The starting design is a helical minibinder of 71 residues, modelled against a largely helical surface of a bacterial tetratricopeptide repeat protein.

Target sequence: MKEGDSAFEKDFFNSALKHYEYAEDLIPNPHTDWEIALHVYVALGDCYFNLENYESANYCYNRALLCPDGIGCGYVWLGLGESLYELNRLEEAKDALMRAYILEGEDIFEDEKYFDIIKEVI

Starting design: MDEELEALIIAYLAGGPEALETPEEVERAERAINEMTPEELLKLVMKEAMENPELQSNPKAFRRMFKRIAN

In silico complex, binder last:
């Protein structure tokens, strides 16, 4: 759906994935026991999201939720909600996006379409 | 050991050029970052985060650092 720009963006995000996977490998196992892993999984999730690989993005954001204090991070809930939206899992998306809104407010939302689906229930 | 330079790099990655006090410090940090691979920068960031709990509790700063390293 976005052929020209998508080729350059895919190369960028595929390269970024390699870098963040390197960072993940620096974390002792199990990775999700460590506070630092939260940030690595958000970065990985963002890469997959931009590659339009919403299943992998969803997986990464769920890993971030398992990290210490992950459920208190609005950026994790935002990414999870956006990926669920793109997967057409709209009731789950609304729940996650509401949690992001409660934690960070409206300003965390960069793409209005994700805020629009919770705006009706605020 | 050049721990001062490491601190400049972390401050720059987290807060941009505005986080540093002088143009000379900004130039030092930018030059060092341009000479390092993304893996080297990530190793530095991960090390500093493990030694500094305050850094780990700031997701916005981390998002900025990771974005800058990927660019």
């Amino acid at each position: 759906m976005k052929e020209g720009d998508s080729a350059f963006e895919k190369d960028f995000f595929n390269s970024a994935l390699k870098h963040y996977e390197y960072a993940e490998d620096l974390i002792p196992n199990p990775h999700t026991d460590w506070e630092i892993a939260l940030h690595v999984y958000v970065a990985l999730g963002d890469c997959y999201f931009n590659l339009e690989n919403y299943e992998s993005a969803n997986y990464c954001y769920n890993r971030a939720l398992l990290c210490p204090d992950g459920i208190g991070c609005g950026y994790v809930w935002l990414g999870l909600g956006e990926s669920l939206y793109e997967l057409n899992r709209l009731e789950e998306a609304k729940d996650a996006l509401m949690r992001a809104y409660i934690l960070e407010g409206e300003d965390i939302f960069e793409d209005e379409k994700y805020f629009d689906i919770i705006k009706e229930v605020i | 050991m050049d721990e001062e330079l490491e601190a400049l790099i972390i401050a720059y990655l987290a807060g941009g050029p505005e986080a540093l006090e002088t143009p000379e410090e900004v130039e030092r940090a930018e030059r060092a970052i341009n000479e390092m691979t993304p893996e080297e920068l990530l190793k530095l960031v991960m090390k500093e985060a493990m030694e500094n709990p305050e850094l780990q509790s700031n997701p916005k700063a981390f998002r900025r650092m990771f974005k800058r390293i990927a660019n």

From the binder's third helix, Pro38, Glu39 and Leu42 gather around target His19, Tyr22 and Ala23, while Met46 lies in a nonpolar patch formed by target Leu26, Ile27, Ile36 and Val40. Gln56, in the binder's fourth helix, supplies hydrogen bonds, and the fifth helix sets Pro59, Phe62 and Phe66 around target His39. All structures and outcomes here are computed rather than measured, and real binding may differ.

The first round pairs Glu39Phe with Lys60Tyr, and the substitutions are predicted to reduce affinity sharply. Binder Glu39 hydrogen-bonds to target His19 and rests against Tyr22, whereas Lys60, in the fifth helix, has no steady partner. Phenylalanine cannot keep that hydrogen bond, but the effects of the two replacements cannot be separated. The starting design remains the current lead.

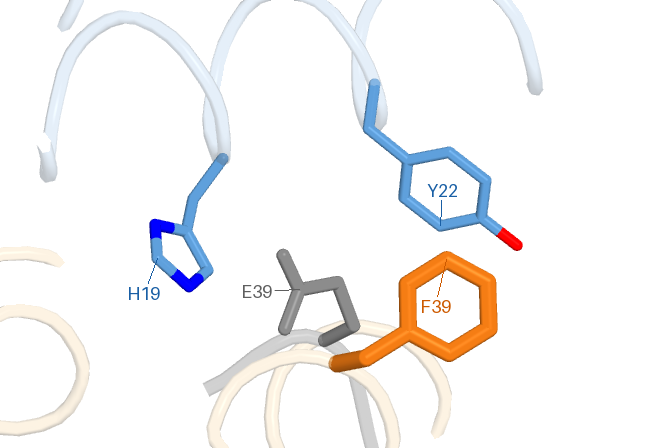
Glu39Phe is shown with the old side chain in gray, the new one in orange, and target His19 and Tyr22 in blue. In every panel, a dashed line is a polar contact in that particular model; the description keeps to bonds found in a majority of the models.

Carrying Gln56Lys, the design is expected to be a weaker binder than the current lead. The glutamine hydrogen-bonds through its side chain to the backbone of target Ile36, and through its own backbone to target His39. The variant cannot be placed reliably, but a longer, charged lysine is plausibly a poor substitute for the amide.

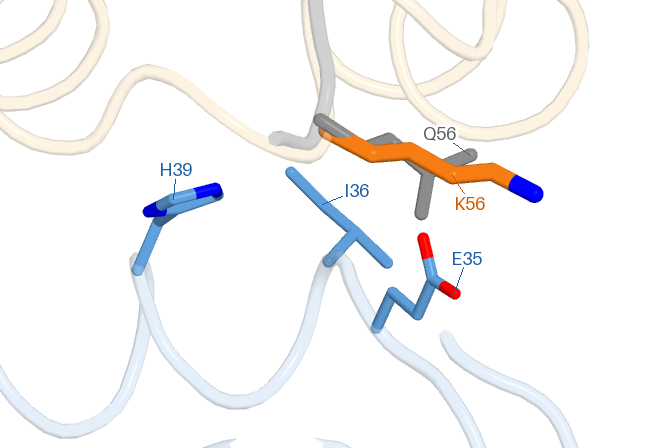
Gln56Lys is shown beside target Glu35, Ile36 and His39.

After Phe66Ile, the predicted affinity is lower. The original ring lies against target Tyr20, His39, Val40 and Ala43, and the residue's backbone hydrogen-bonds to Tyr20. A shorter, branched side chain probably cannot cover the same surface.

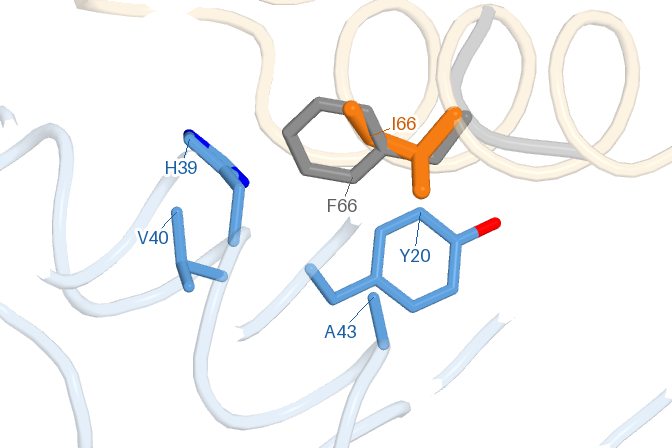
Phe66Ile is laid onto the earlier design's pose, with target Tyr20, His39, Val40 and Ala43.

For Glu39Asp with Phe66Tyr, the computed verdict is strongly destabilizing for binding. One replacement shortens the acid that reaches target His19, and the other adds a hydroxyl to the ring beside target Val40 and Ala43. No dependable complex emerges, and this round alone cannot apportion the loss.

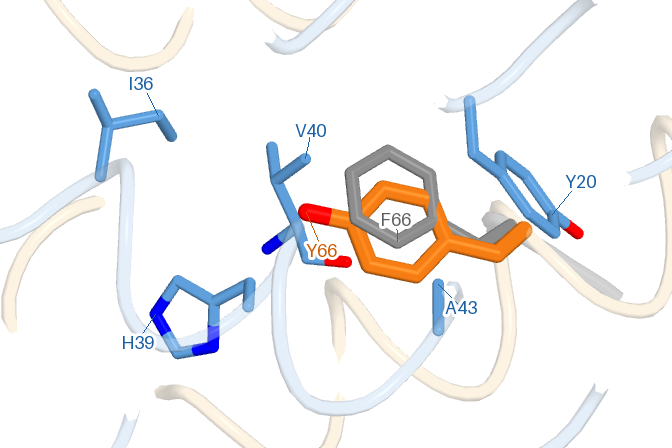
Phe66Tyr is laid onto the earlier design's pose, with target Tyr20, Ile36, His39, Val40 and Ala43.

Carrying Met50Ile and Lys60Asn, the binder is predicted to bind worse than the current lead. Its Met50, in the third helix, only grazes target Pro28 and Ile36, and its Lys60 makes no lasting contact. Such sparse contacts do not explain the loss.

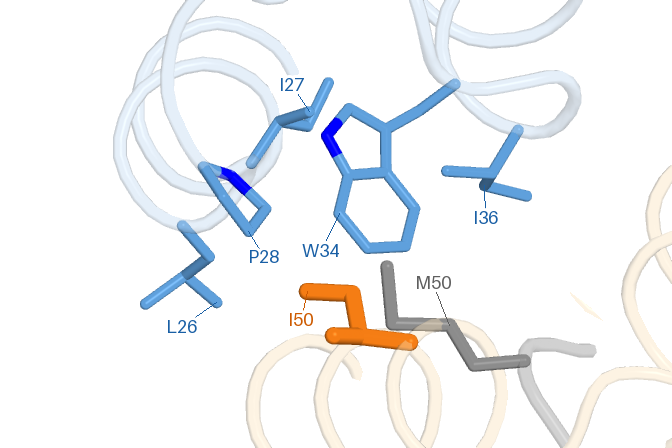
Met50Ile is shown near target Leu26, Ile27, Pro28, Trp34 and Ile36.

Introduced into the current lead, Gln56Ala and Phe62Leu produce a loss in modelled binding. Alanine lacks the amide that bonds to the backbone of target Ile36, and leucine replaces a ring lying against target Ile36 and His39. Either could contribute, and neither is kept.

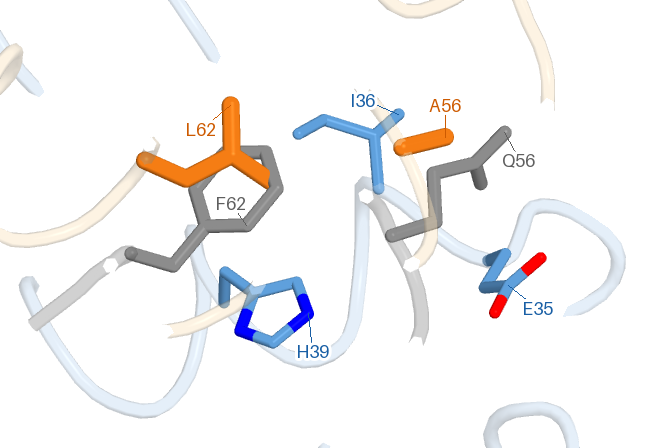
Gln56Ala and Phe62Leu are shown with target Glu35, Ile36 and His39.

The Phe66Val substitution reduces predicted affinity. Valine offers still less surface than isoleucine to target Tyr20, His39, Val40 and Ala43. Neither variant settles into a clear position, which suggests that this site needs the reach and flat face of the ring.

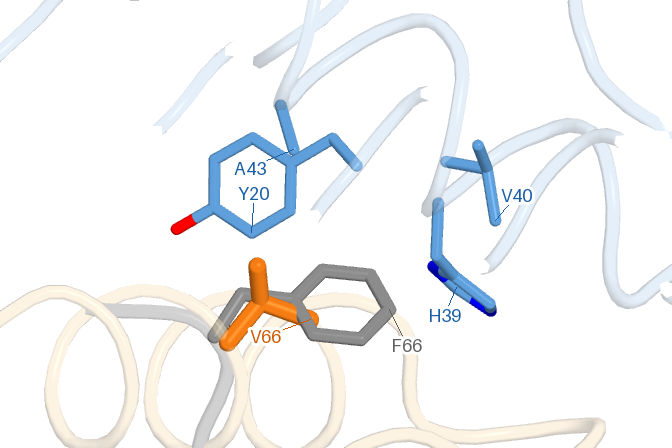
Phe66Val is laid onto the earlier design's pose, with target Tyr20, His39, Val40 and Ala43.

Carrying Leu42Val, the design is expected to be a much stronger binder than the current lead. Leucine touches target His19 and Ala23, while valine touches Tyr22 and Ala23. Elsewhere, binder Phe62, Arg63 and Phe66 gain contacts with target Val40, Ala43 and His19, respectively. The hydrogen bonds to target Tyr20 and the Ile36 backbone are lost, as is the arginine's contact with target Tyr75. The smaller side chain may let the helices seat more favorably, and this variant becomes the current lead.

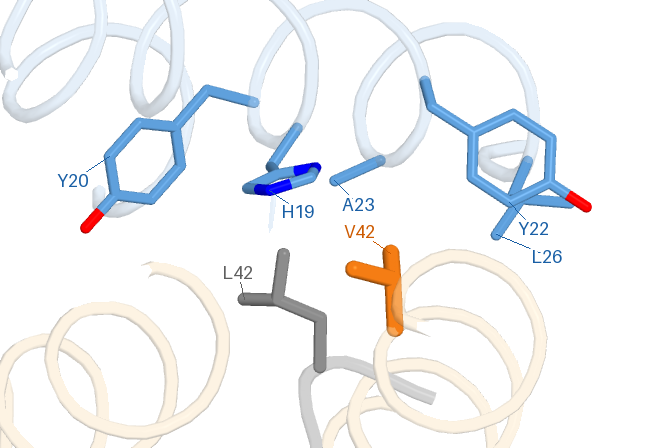
Leu42Val is shown against target His19, Tyr20, Tyr22, Ala23 and Leu26.

After Val42Ile, the computed affinity is far lower. Isoleucine keeps valine's branching but adds a carbon where the binder meets target Tyr22 and Ala23. Since leucine also fares much worse than valine, limited room is the likely reason, and valine stays.

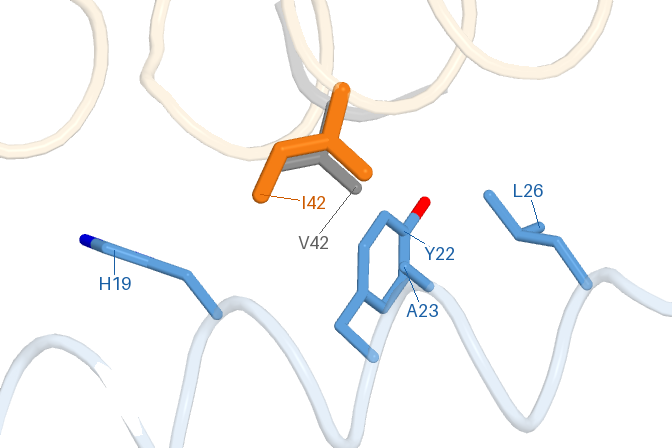
Val42Ile is shown against target His19, Tyr22, Ala23 and Leu26.

For Glu39Asp alone, the predicted verdict is roughly neutral for binding. In the current lead the glutamate rests on target Tyr22 without its earlier bond to His19, and aspartate does the same. Either acid seems long enough for this contact, and the replacement is not adopted in this round.

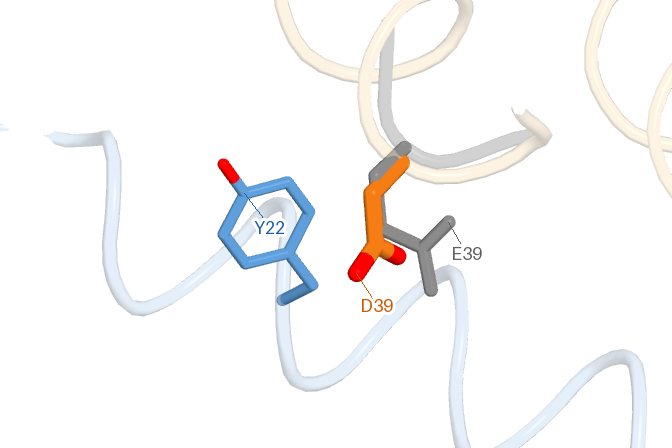
Glu39Asp is shown beside target Tyr22.

Carrying Phe62Met, the binder is predicted to bind better than the current lead. The ring touches target Ile36, His39 and Val40, whereas methionine keeps only His39. Binder Lys43, Ala49 and Arg63 also lose contact with target Leu26, Ile36 and Ala43, respectively. However, binder Gln56 regains its bond to the target Ile36 backbone and settles against Glu35 and Ile36. The flexible methionine may allow that closer approach, and it joins Leu42Val in the current lead.

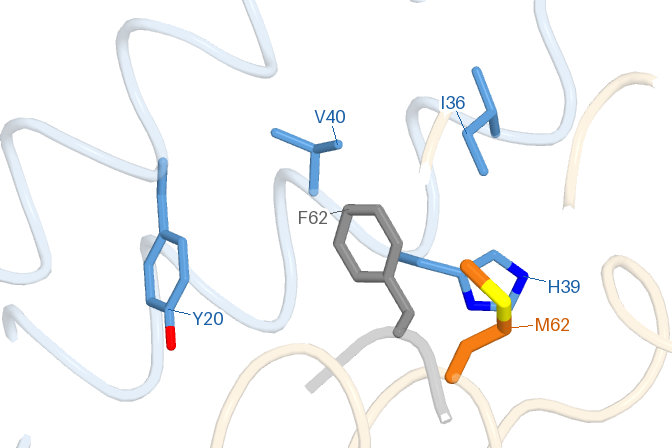
Phe62Met is shown with target Tyr20, Ile36, His39 and Val40.

Introduced into the current lead, Met46Glu produces a large loss in predicted binding. Methionine covers target Ala23, Leu26, Ile27, Ile36 and Val40. With glutamate, the binder sits differently, and the new side chain touches and hydrogen-bonds to target His19. The cost of burying a charge in the nonpolar patch probably drives the rearrangement.

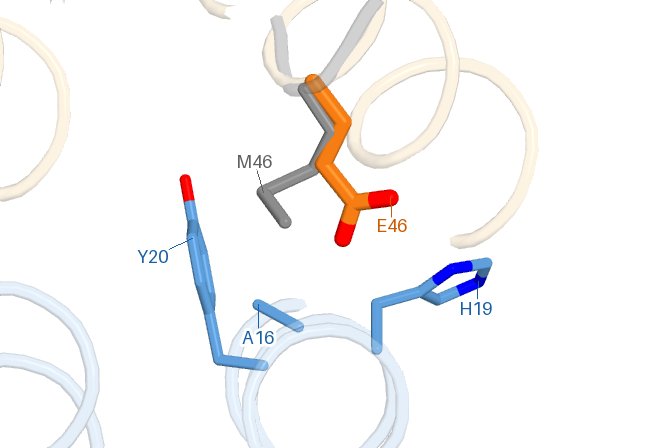
Met46Glu is shown with the old binder laid onto the new pose, near target Ala16, His19 and Tyr20.

The Arg63Met substitution greatly reduces modelled affinity. In the current lead, this arginine forms a salt bridge with target Asp46 and lies against target Tyr75. Methionine offers a long nonpolar chain but no charge, so the missing ion pair is a plausible cause.

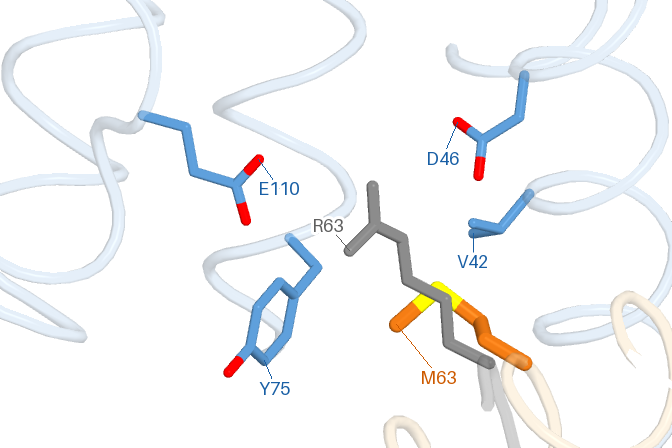
Arg63Met is shown with target Val42, Asp46, Tyr75 and Glu110.

Carrying Phe66Tyr alone, the design is expected to be a much weaker binder than the current lead. Phenylalanine sits among target Tyr20, His39 and Ala43, where an added hydroxyl may lack room or a polar partner. The result also points to tyrosine as the likelier liability in its earlier pairing with Glu39Asp.

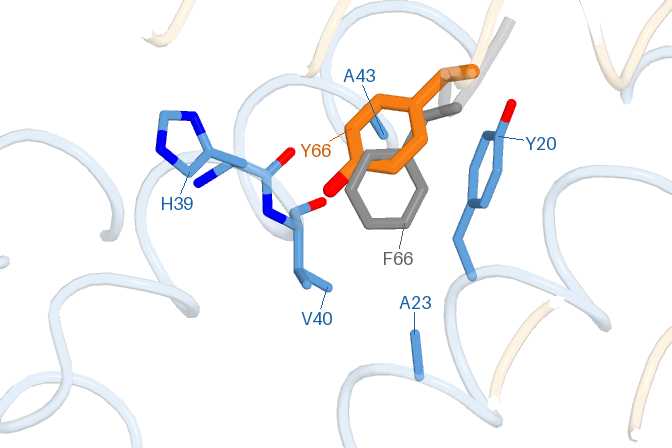
Phe66Tyr is laid onto the earlier design's pose, with target Tyr20, Ala23, His39, Val40 and Ala43.

After Met50Lys and Gln56Ser, the predicted affinity is far lower. Binder Met50 by now rests on target Trp34 and Ile36, a hydrophobic surface ill suited to a charge. Serine is probably too short to reproduce the glutamine's bond to the target backbone. Either replacement, or both, could account for the loss.

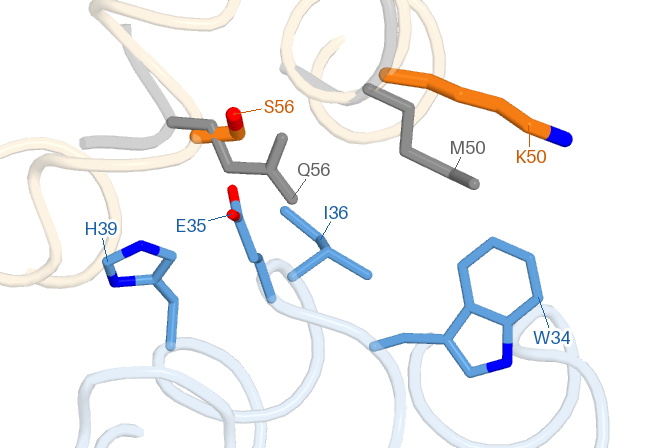
Gln56Ser and Met50Lys are laid onto the earlier design's pose, with target Trp34, Glu35, Ile36 and His39.

For Glu39Asp with Asn71Gln, the computed verdict is stabilizing for binding. Aspartate keeps the contact with target Tyr22 and adds a hydrogen bond to target His19. At the binder's C terminus, the longer glutamine rests on target Phe12, which asparagine only brushes. Binder Ala70 gains contact with target Ala16, while binder Pro59 and Lys60 leave target Tyr75. The earlier neutrality of Glu39Asp hints at a role for the glutamine, but the background has changed and Asn71Gln is not tested alone. Both replacements are kept.

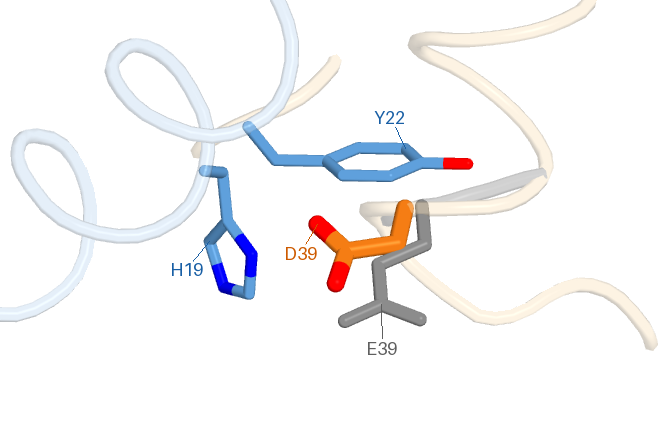
Glu39Asp is shown beside target His19 and Tyr22.

The best design of the series carries Glu39Asp, Leu42Val, Phe62Met and Asn71Gln. Its interface is modelled with confidence, and it is predicted to bind far better than the starting design.

Final design: MDEELEALIIAYLAGGPEALETPEEVERAERAINEMTPDELVKLVMKEAMENPELQSNPKAMRRMFKRIAQ

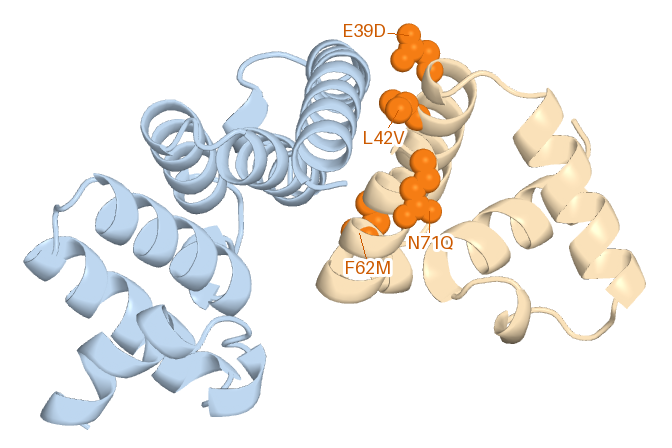
The whole final complex is shown with the target in pale blue, the binder in pale orange, and the side chains that differ from the start as orange spheres.

Against this target, the predictions favor nonpolar side chains of closely matched size. On the binder, that means a compact valine at 42 against target Tyr22 and Ala23, methionine at 46 in the patch around target Ile27 and Ile36, and phenylalanine at 66 against target Tyr20 and His39. Methionine is preferred to phenylalanine at 62, although it touches less of the target. Around this core they favor glutamine at 56, within reach of the target backbone, and arginine at 63 near target Asp46 and Tyr75, though its salt bridge is not seen in the final model. Support for aspartate at 39, methionine at 50 and glutamine at 71 comes only from paired replacements. The predictions argue against leucine or isoleucine at 42, a negative charge at 46, lysine at 56, methionine at 63, and either a branched aliphatic side chain or an added hydroxyl at 66.